Nanobody recognition of a DUF2007 domain-containing protein from Spirochaetota

Target sequence: MKTIYSSAFQDDAVVLLSLLHSAGIEGAIMADKMHSMNPLFSFSSMGFDIIVPDEAEEDALALAKDYRERKIKNHP

Starting nanobody, numbered sequentially along the chain: QVQLVESGGGLVRTGGSLRLSCAASGSAASGNTRKWYRQAPGLQREWIATILRTGFTYYASSVEGRFTGSRENEETVYLYLNNLEPEDTAVYYCEVLDFRYDVFYWGQGTQVTVSS

Structure prediction before any mutation:
Amino acid sequence: MKTIYSSAFQDDAVVLLSLLHSAGIEGAIMADKMHSMNPLFSFSSMGFDIIVPDEAEEDALALAKDYRERKIKNHP
Amino acid sequence: QVQLVESGGGLVRTGGSLRLSCAASGSAASGNTRKWYRQAPGLQREWIATILRTGFTYYASSVEGRFTGSRENEETVYLYLNNLEPEDTAVYYCEVLDFRYDVFYWGQGTQVTVSS
């Protein structure tokens, strides 16, 4: 499993997870209550992480980047 | 080193169709996500389509319903351009993401010109 997206907002993570599922990518949201205490990685852990299988990482990163750049917006 | 070659551009009349090809070679290109962009003179580069490793595709709203992406194999993807309009005139680029370094590679592009 790989983390491919982090957000401070659950609804943001839920939207991207919905897009990943529509593309056939299995994923889950992890609410990381403890990783934000590590100062080396506090920027990369913002409360809600999306994890995907290792084999889906490339496609998930591509979709996440397009989503972050506001190129796609779908709500379930 | 990744080499991307776009081809299939040309001059076509409004309402016409073209098929663009993107062929990739090198260690990072085979089996990777491909993206199509276009750039008209004086404008910023515009994303138009993404073709995932699995073949799943999605499009910018400006081209959805008119353009279709497909993956032929690990090396080659196509972009079918239908119902072309003068506003589609641009150089079309294929891009690959090397996700290990968050670095994009793209080729020289292929010119598409749509006449009135």

All structures and changes in binding described here were computed predictions, not measurements.

1. The first variant changed nanobody arginine 53 to serine in CDR2 and phenylalanine 99 to glutamine in CDR3. Arg53 had formed a salt bridge with target Glu58 and hydrogen bonds with Glu55 and Asp59, while Phe99 lay against target Glu57, Glu58 and Leu61. The modelled interface was essentially unchanged, and the parent sequence stood. Ser53 hydrogen-bonded to Asp59 through both backbone and side chain, and Gln99 rested on Glu58, suggesting that the salt bridge was dispensable.

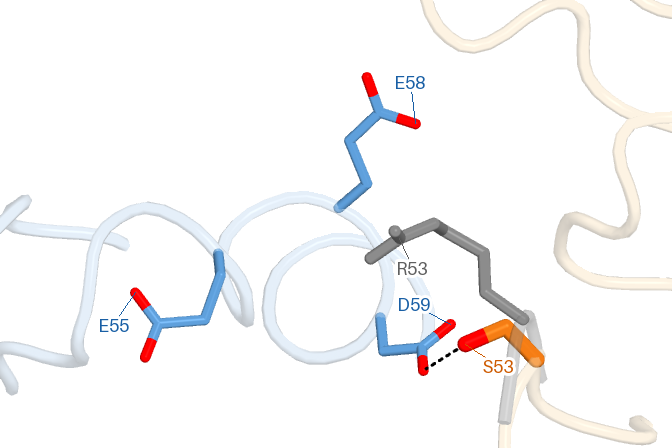
Arginine 53 to serine beside target Glu55, Glu58 and Asp59, with the old side chain gray, the new one orange and target residues blue. Dashes in these pictures mark polar contacts in a single prediction; the text counts only contacts that most of the models share.

2. Threonine 54, a CDR2 residue that only grazed target Asp59, was changed to asparagine. The modelled interaction got stronger, and this variant became the parent sequence. Asn54 hydrogen-bonded to the backbone of target Ala23 and, through its own backbone, to Asp59. Its amide probably reached a partner that the shorter threonine could not.

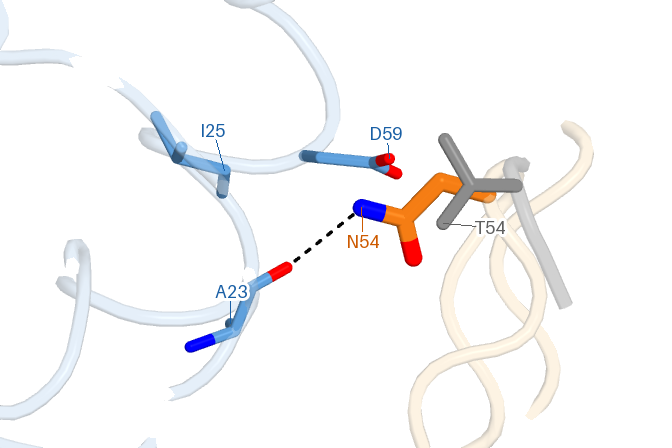
Threonine 54 to asparagine, with target Ala23, Ile25 and Asp59.

3. Two replacements came together: asparagine 32 to tyrosine in CDR1 and phenylalanine 104 to threonine in CDR3. Asn32 had no consistent target contact, and Phe104 merely brushed target Lys65. The modelled interface improved, and both were carried forward. Tyr32 lightly touched target Glu58, while Thr104 made no lasting contact. These small differences did not explain the gain, and neither replacement could be credited alone.

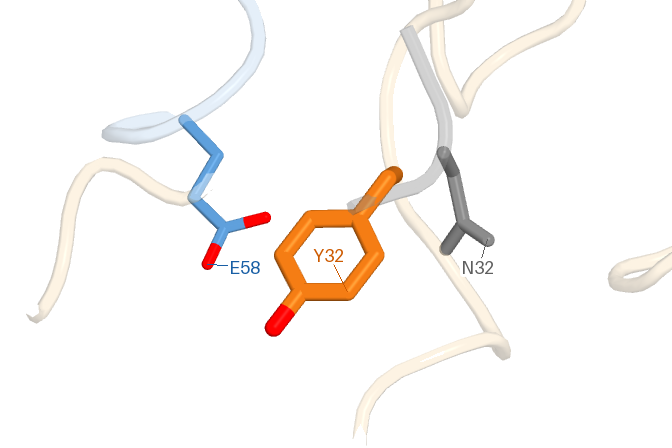
Asparagine 32 to tyrosine, with target Glu58.

4. The next replacement was arginine 53 to proline. Arg53 had paired with target Glu58 and hydrogen-bonded to Asp59 through its backbone. The modelled interface deteriorated sharply, and the variant was dropped. No reliable binding arrangement emerged. Proline lacks a backbone amide hydrogen and restricts loop shape, so it probably disrupted the bond that serine had preserved.

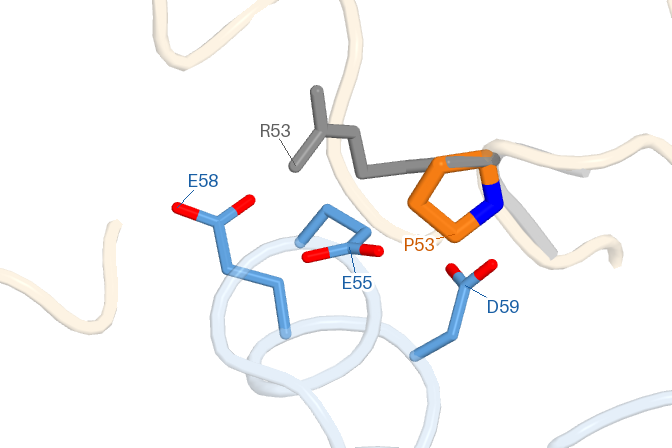
Arginine 53 to proline, laid onto the parent's pose, with target Glu55, Glu58 and Asp59.

5. In CDR2, tyrosine 58 was changed to aspartate. The tyrosine had rested on target Leu63 and Asp66 and hydrogen-bonded to the latter. A much weaker modelled interaction left the parent sequence in place. Asp58 formed a salt bridge with target Arg70, and nanobody Trp47, Leu52 and Phe56 gained contacts. These apparently could not offset losing the ring and placing a negative charge near Asp66.

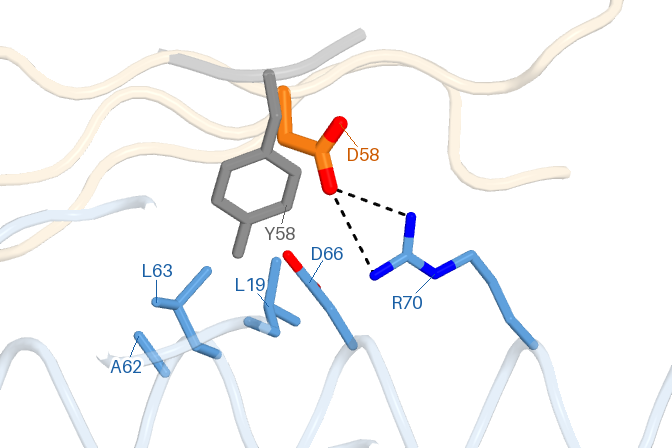
Tyrosine 58 to aspartate, with target Leu63, Asp66 and Arg70.

6. Changing asparagine 54 to glycine removed the side chain bonded to the backbone of target Ala23. The modelled interface deteriorated markedly, so asparagine stayed. Gly54 kept the backbone bond to target Asp59, but the Ala23 bond vanished and nanobody Arg53 no longer lay against Asp59. Added loop flexibility may have compounded these losses.

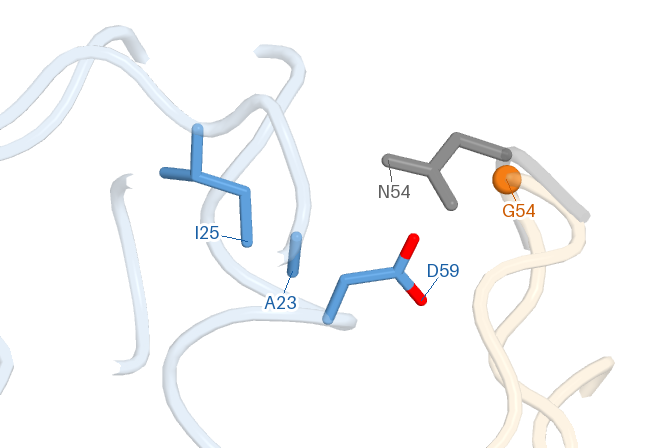
Asparagine 54 to glycine, with target Ala23, Ile25 and Asp59.

7. This variant combined leucine 52 to tyrosine in CDR2 with phenylalanine 99 to leucine. Leu52 had leaned on target Asp59, and Phe99 on target Leu61 and Ala62. The modelled interaction got far weaker, and neither was kept. The nanobody could not be placed with confidence. Tyrosine may have crowded position 52, although the two effects were not separated.

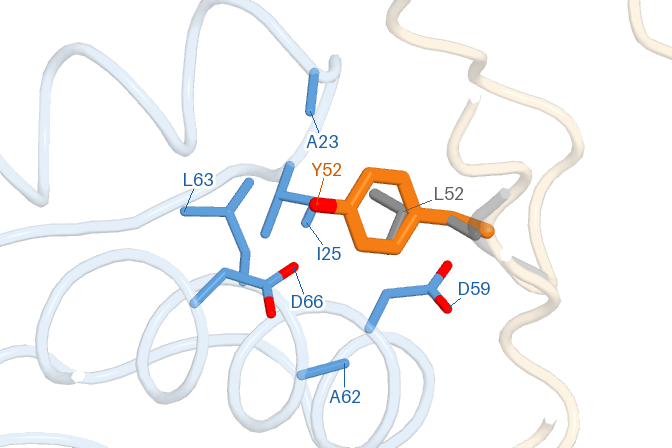
Leucine 52 to tyrosine, with target Asp59, Ala62 and Leu63.

8. A single replacement, leucine 52 to lysine, again altered the residue lying against target Asp59. The modelled interface deteriorated severely, and leucine was retained. The predicted placement was unreliable, despite the chance of pairing opposite charges. The site probably suited a compact nonpolar group better than a long chain whose charge needed water.

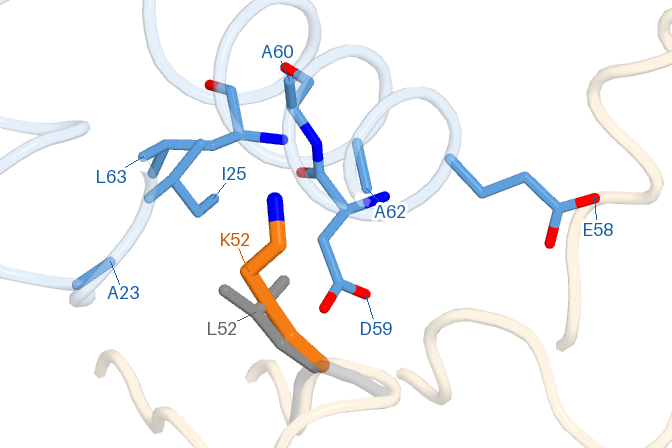
Leucine 52 to lysine, laid onto the parent's pose, with target Ile25, Asp59, Ala62 and Leu63.

9. Threonine 50, hydrogen-bonded from CDR2 to target Asp66, was changed to asparagine. The modelled interaction held about level, and the parent sequence remained. Asn50 preserved the bond, suggesting that either small polar residue could serve. Elsewhere, nanobody Thr33 gained hydrogen bonds to target Glu58 while Arg53 lost its salt bridge to it.

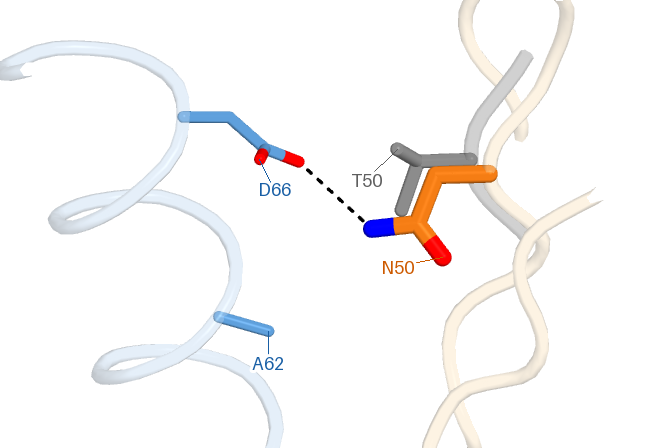
Threonine 50 to asparagine, with target Ala62 and Asp66.

10. Another variant changed arginine 53 to tyrosine, exchanging the residue that engaged target Glu58 and Asp59. The modelled interaction weakened greatly, and the replacement was discarded. No dependable complex was predicted. Since serine had been tolerated, the bulky, rigid ring was a likelier cause than the missing charge.

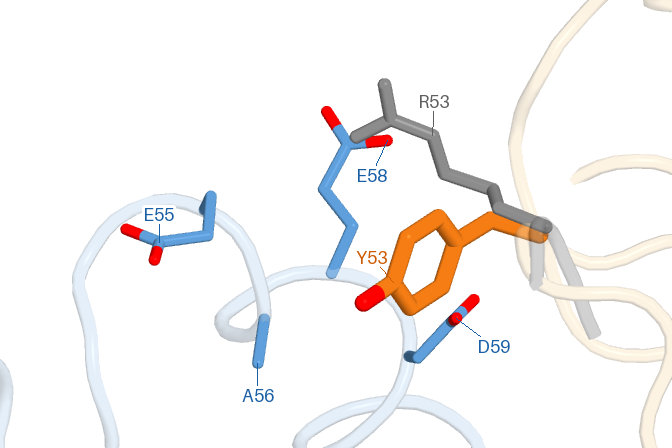
Arginine 53 to tyrosine, laid onto the parent's pose, with target Glu55, Glu58 and Asp59.

11. Asparagine 54 to tyrosine was paired with phenylalanine 99 to tryptophan. Asn54 had bonded to target Ala23 and Asp59, and Phe99 had covered target Leu61 and Ala62. The modelled interface deteriorated substantially, and both were set aside. Tyr54 kept only the backbone bond to Asp59, Trp99 lay on target Glu58 and Leu61, and nanobody Arg53 lost its salt bridge. New backbone bonds from CDR1 to Glu58 evidently did not compensate. The missing Ala23 bond plausibly contributed, but neither replacement was isolated.

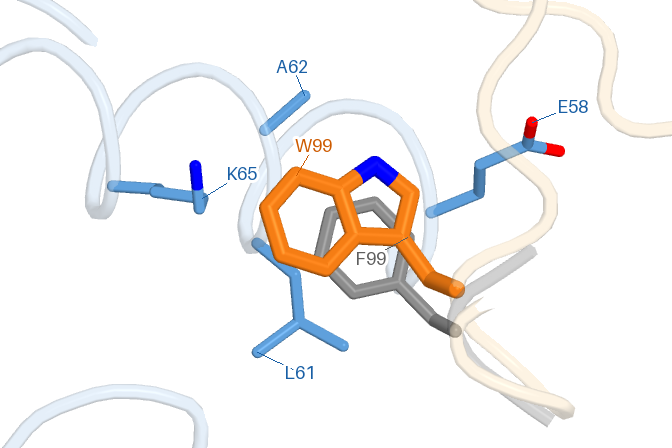
Phenylalanine 99 to tryptophan, with target Glu58, Leu61 and Ala62.

12. Within CDR3, leucine 97 to phenylalanine accompanied phenylalanine 99 to leucine. Leu97 had touched target Lys65, and Phe99 target Leu61 and Ala62. Little changed in the modelled interaction, so the parent sequence stood. Phe97 skimmed target Glu58, while Leu99 met target Glu57 and Leu61. Leucine thus seemed acceptable at 99, pointing to Tyr52 as the likelier problem in variant 7.

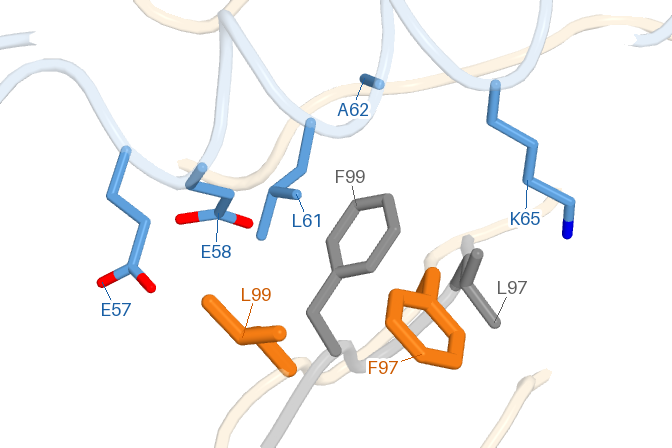
Leucine 97 to phenylalanine and phenylalanine 99 to leucine, with target Glu57, Glu58, Leu61 and Lys65.

13. In CDR1, threonine 33 was changed to proline. The threonine had rested on target Ala62. The modelled interaction got much stronger, making this variant the parent sequence. Pro33 fitted against target Glu58, Asp59 and Ala62, although nanobody Arg53 lost some contact with Glu58. The ring probably sat snugly on the target helix and may also have stiffened the loop.

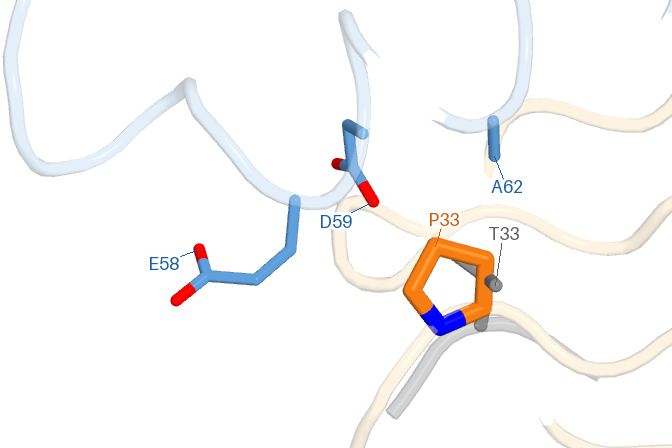
Threonine 33 to proline, with target Glu58, Asp59 and Ala62.

14. Tyrosine 58 to aspartate was tested on this parent, where the tyrosine contacted target Leu63, Asp66 and Ile72 and hydrogen-bonded to Asp66. Once more the modelled interface deteriorated steeply, and tyrosine stayed. Asp58 again paired with target Arg70, and nanobody Leu52 gained contact with Leu63. A salt bridge appeared a poor substitute for the ring and its hydroxyl.

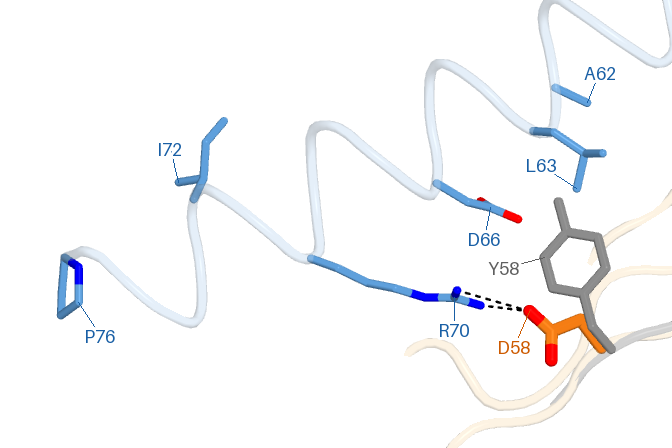
Tyrosine 58 to aspartate, with target Leu63, Asp66, Arg70 and Ile72.

15. Phenylalanine 99, then lying on target Glu58 and Leu61, was changed to lysine. The modelled interaction got weaker, and the variant was not adopted. Lys99 touched only Leu61 and formed no salt bridge, while nanobody Arg53 lost its own with Glu58. Because glutamine and leucine had been tolerated in paired replacements, the unpaired charge was a plausible cause.

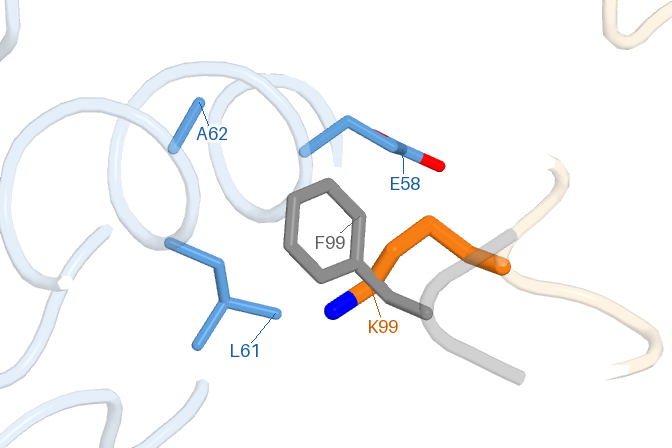
Phenylalanine 99 to lysine, with target Glu58, Leu61 and Ala62.

16. The replacement of asparagine 54 to tryptophan altered the residue bonded to target Ala23 and Asp59. The modelled interface deteriorated, and asparagine was kept. Trp54 retained the backbone bond to Asp59 and leaned on target Glu55, which perhaps only partly repaid the loss of the Ala23 bond.

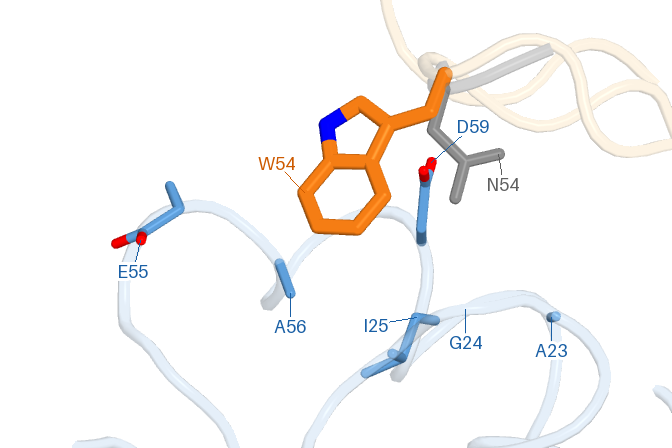
Asparagine 54 to tryptophan, with target Ala23, Glu55 and Asp59.

17. Phenylalanine 56 to valine in CDR2 was combined with leucine 97 to valine. Phe56 had lain on target Ser22 and Ala23, and Leu97 on target Lys65. The modelled interaction stayed much the same, as did the parent sequence. Val56 still touched Ala23, while Val97 had no steady partner, suggesting that the lost contacts mattered little.

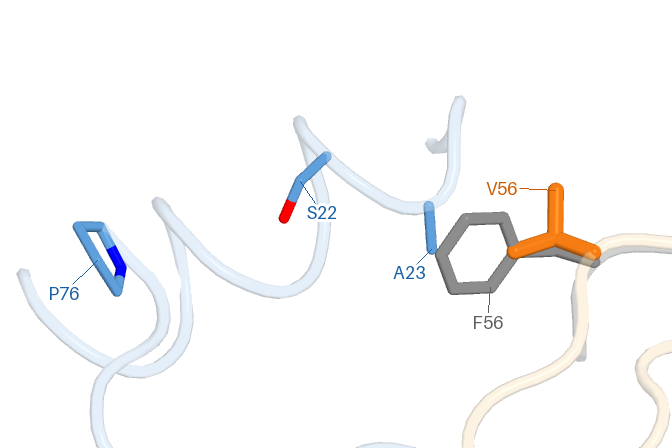
Phenylalanine 56 to valine, with target Ser22 and Ala23.

The best design was variant 13, carrying Tyr32, Pro33, Asn54 and Thr104. Its modelled interface was confidently predicted and much improved over the start.

Final sequence: QVQLVESGGGLVRTGGSLRLSCAASGSAASGYPRKWYRQAPGLQREWIATILRNGFTYYASSVEGRFTGSRENEETVYLYLNNLEPEDTAVYYCEVLDFRYDVTYWGQGTQVTVSS

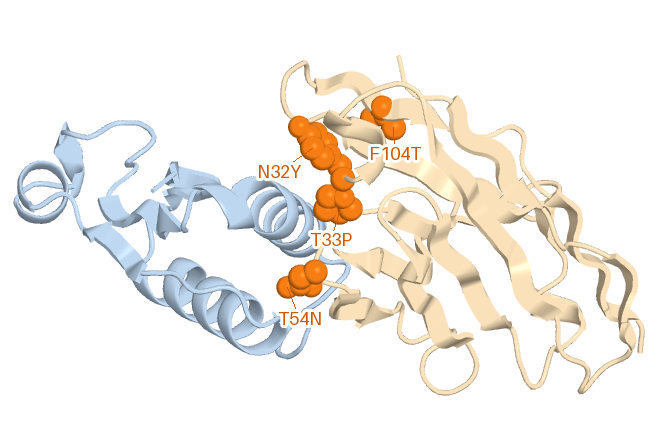
The final complex, with the target pale blue, the nanobody pale orange and side chains that differ from the start as orange spheres.

Overall, the predictions favored close fit and hydrogen bonding along the target helix bearing Glu58, Asp59, Ala62 and Asp66. On the nanobody, they favored proline at 33 against that helix, compact nonpolar leucine at 52, asparagine at 54 to reach the backbone of target Ala23, and tyrosine at 58 to cover target Leu63 and bond to Asp66. Position 53 appeared to need a backbone bond to target Asp59 and a non-aromatic side chain, and position 50 accepted either small polar residue tried. Tyr32 and Thr104 were supported only as a pair, while positions 56, 97 and 99 allowed some uncharged alternatives. Framework Tyr37 and Trp47 met target Lys71, and nanobody Lys35 paired with target Asp66, but none was varied.

The predictions disfavored proline or tyrosine at 53, glycine or large rings at 54, aspartate at 58, lysine at 52 or 99, and probably tyrosine at 52. Although this target surface was acidic, neither added lysine strengthened predicted binding.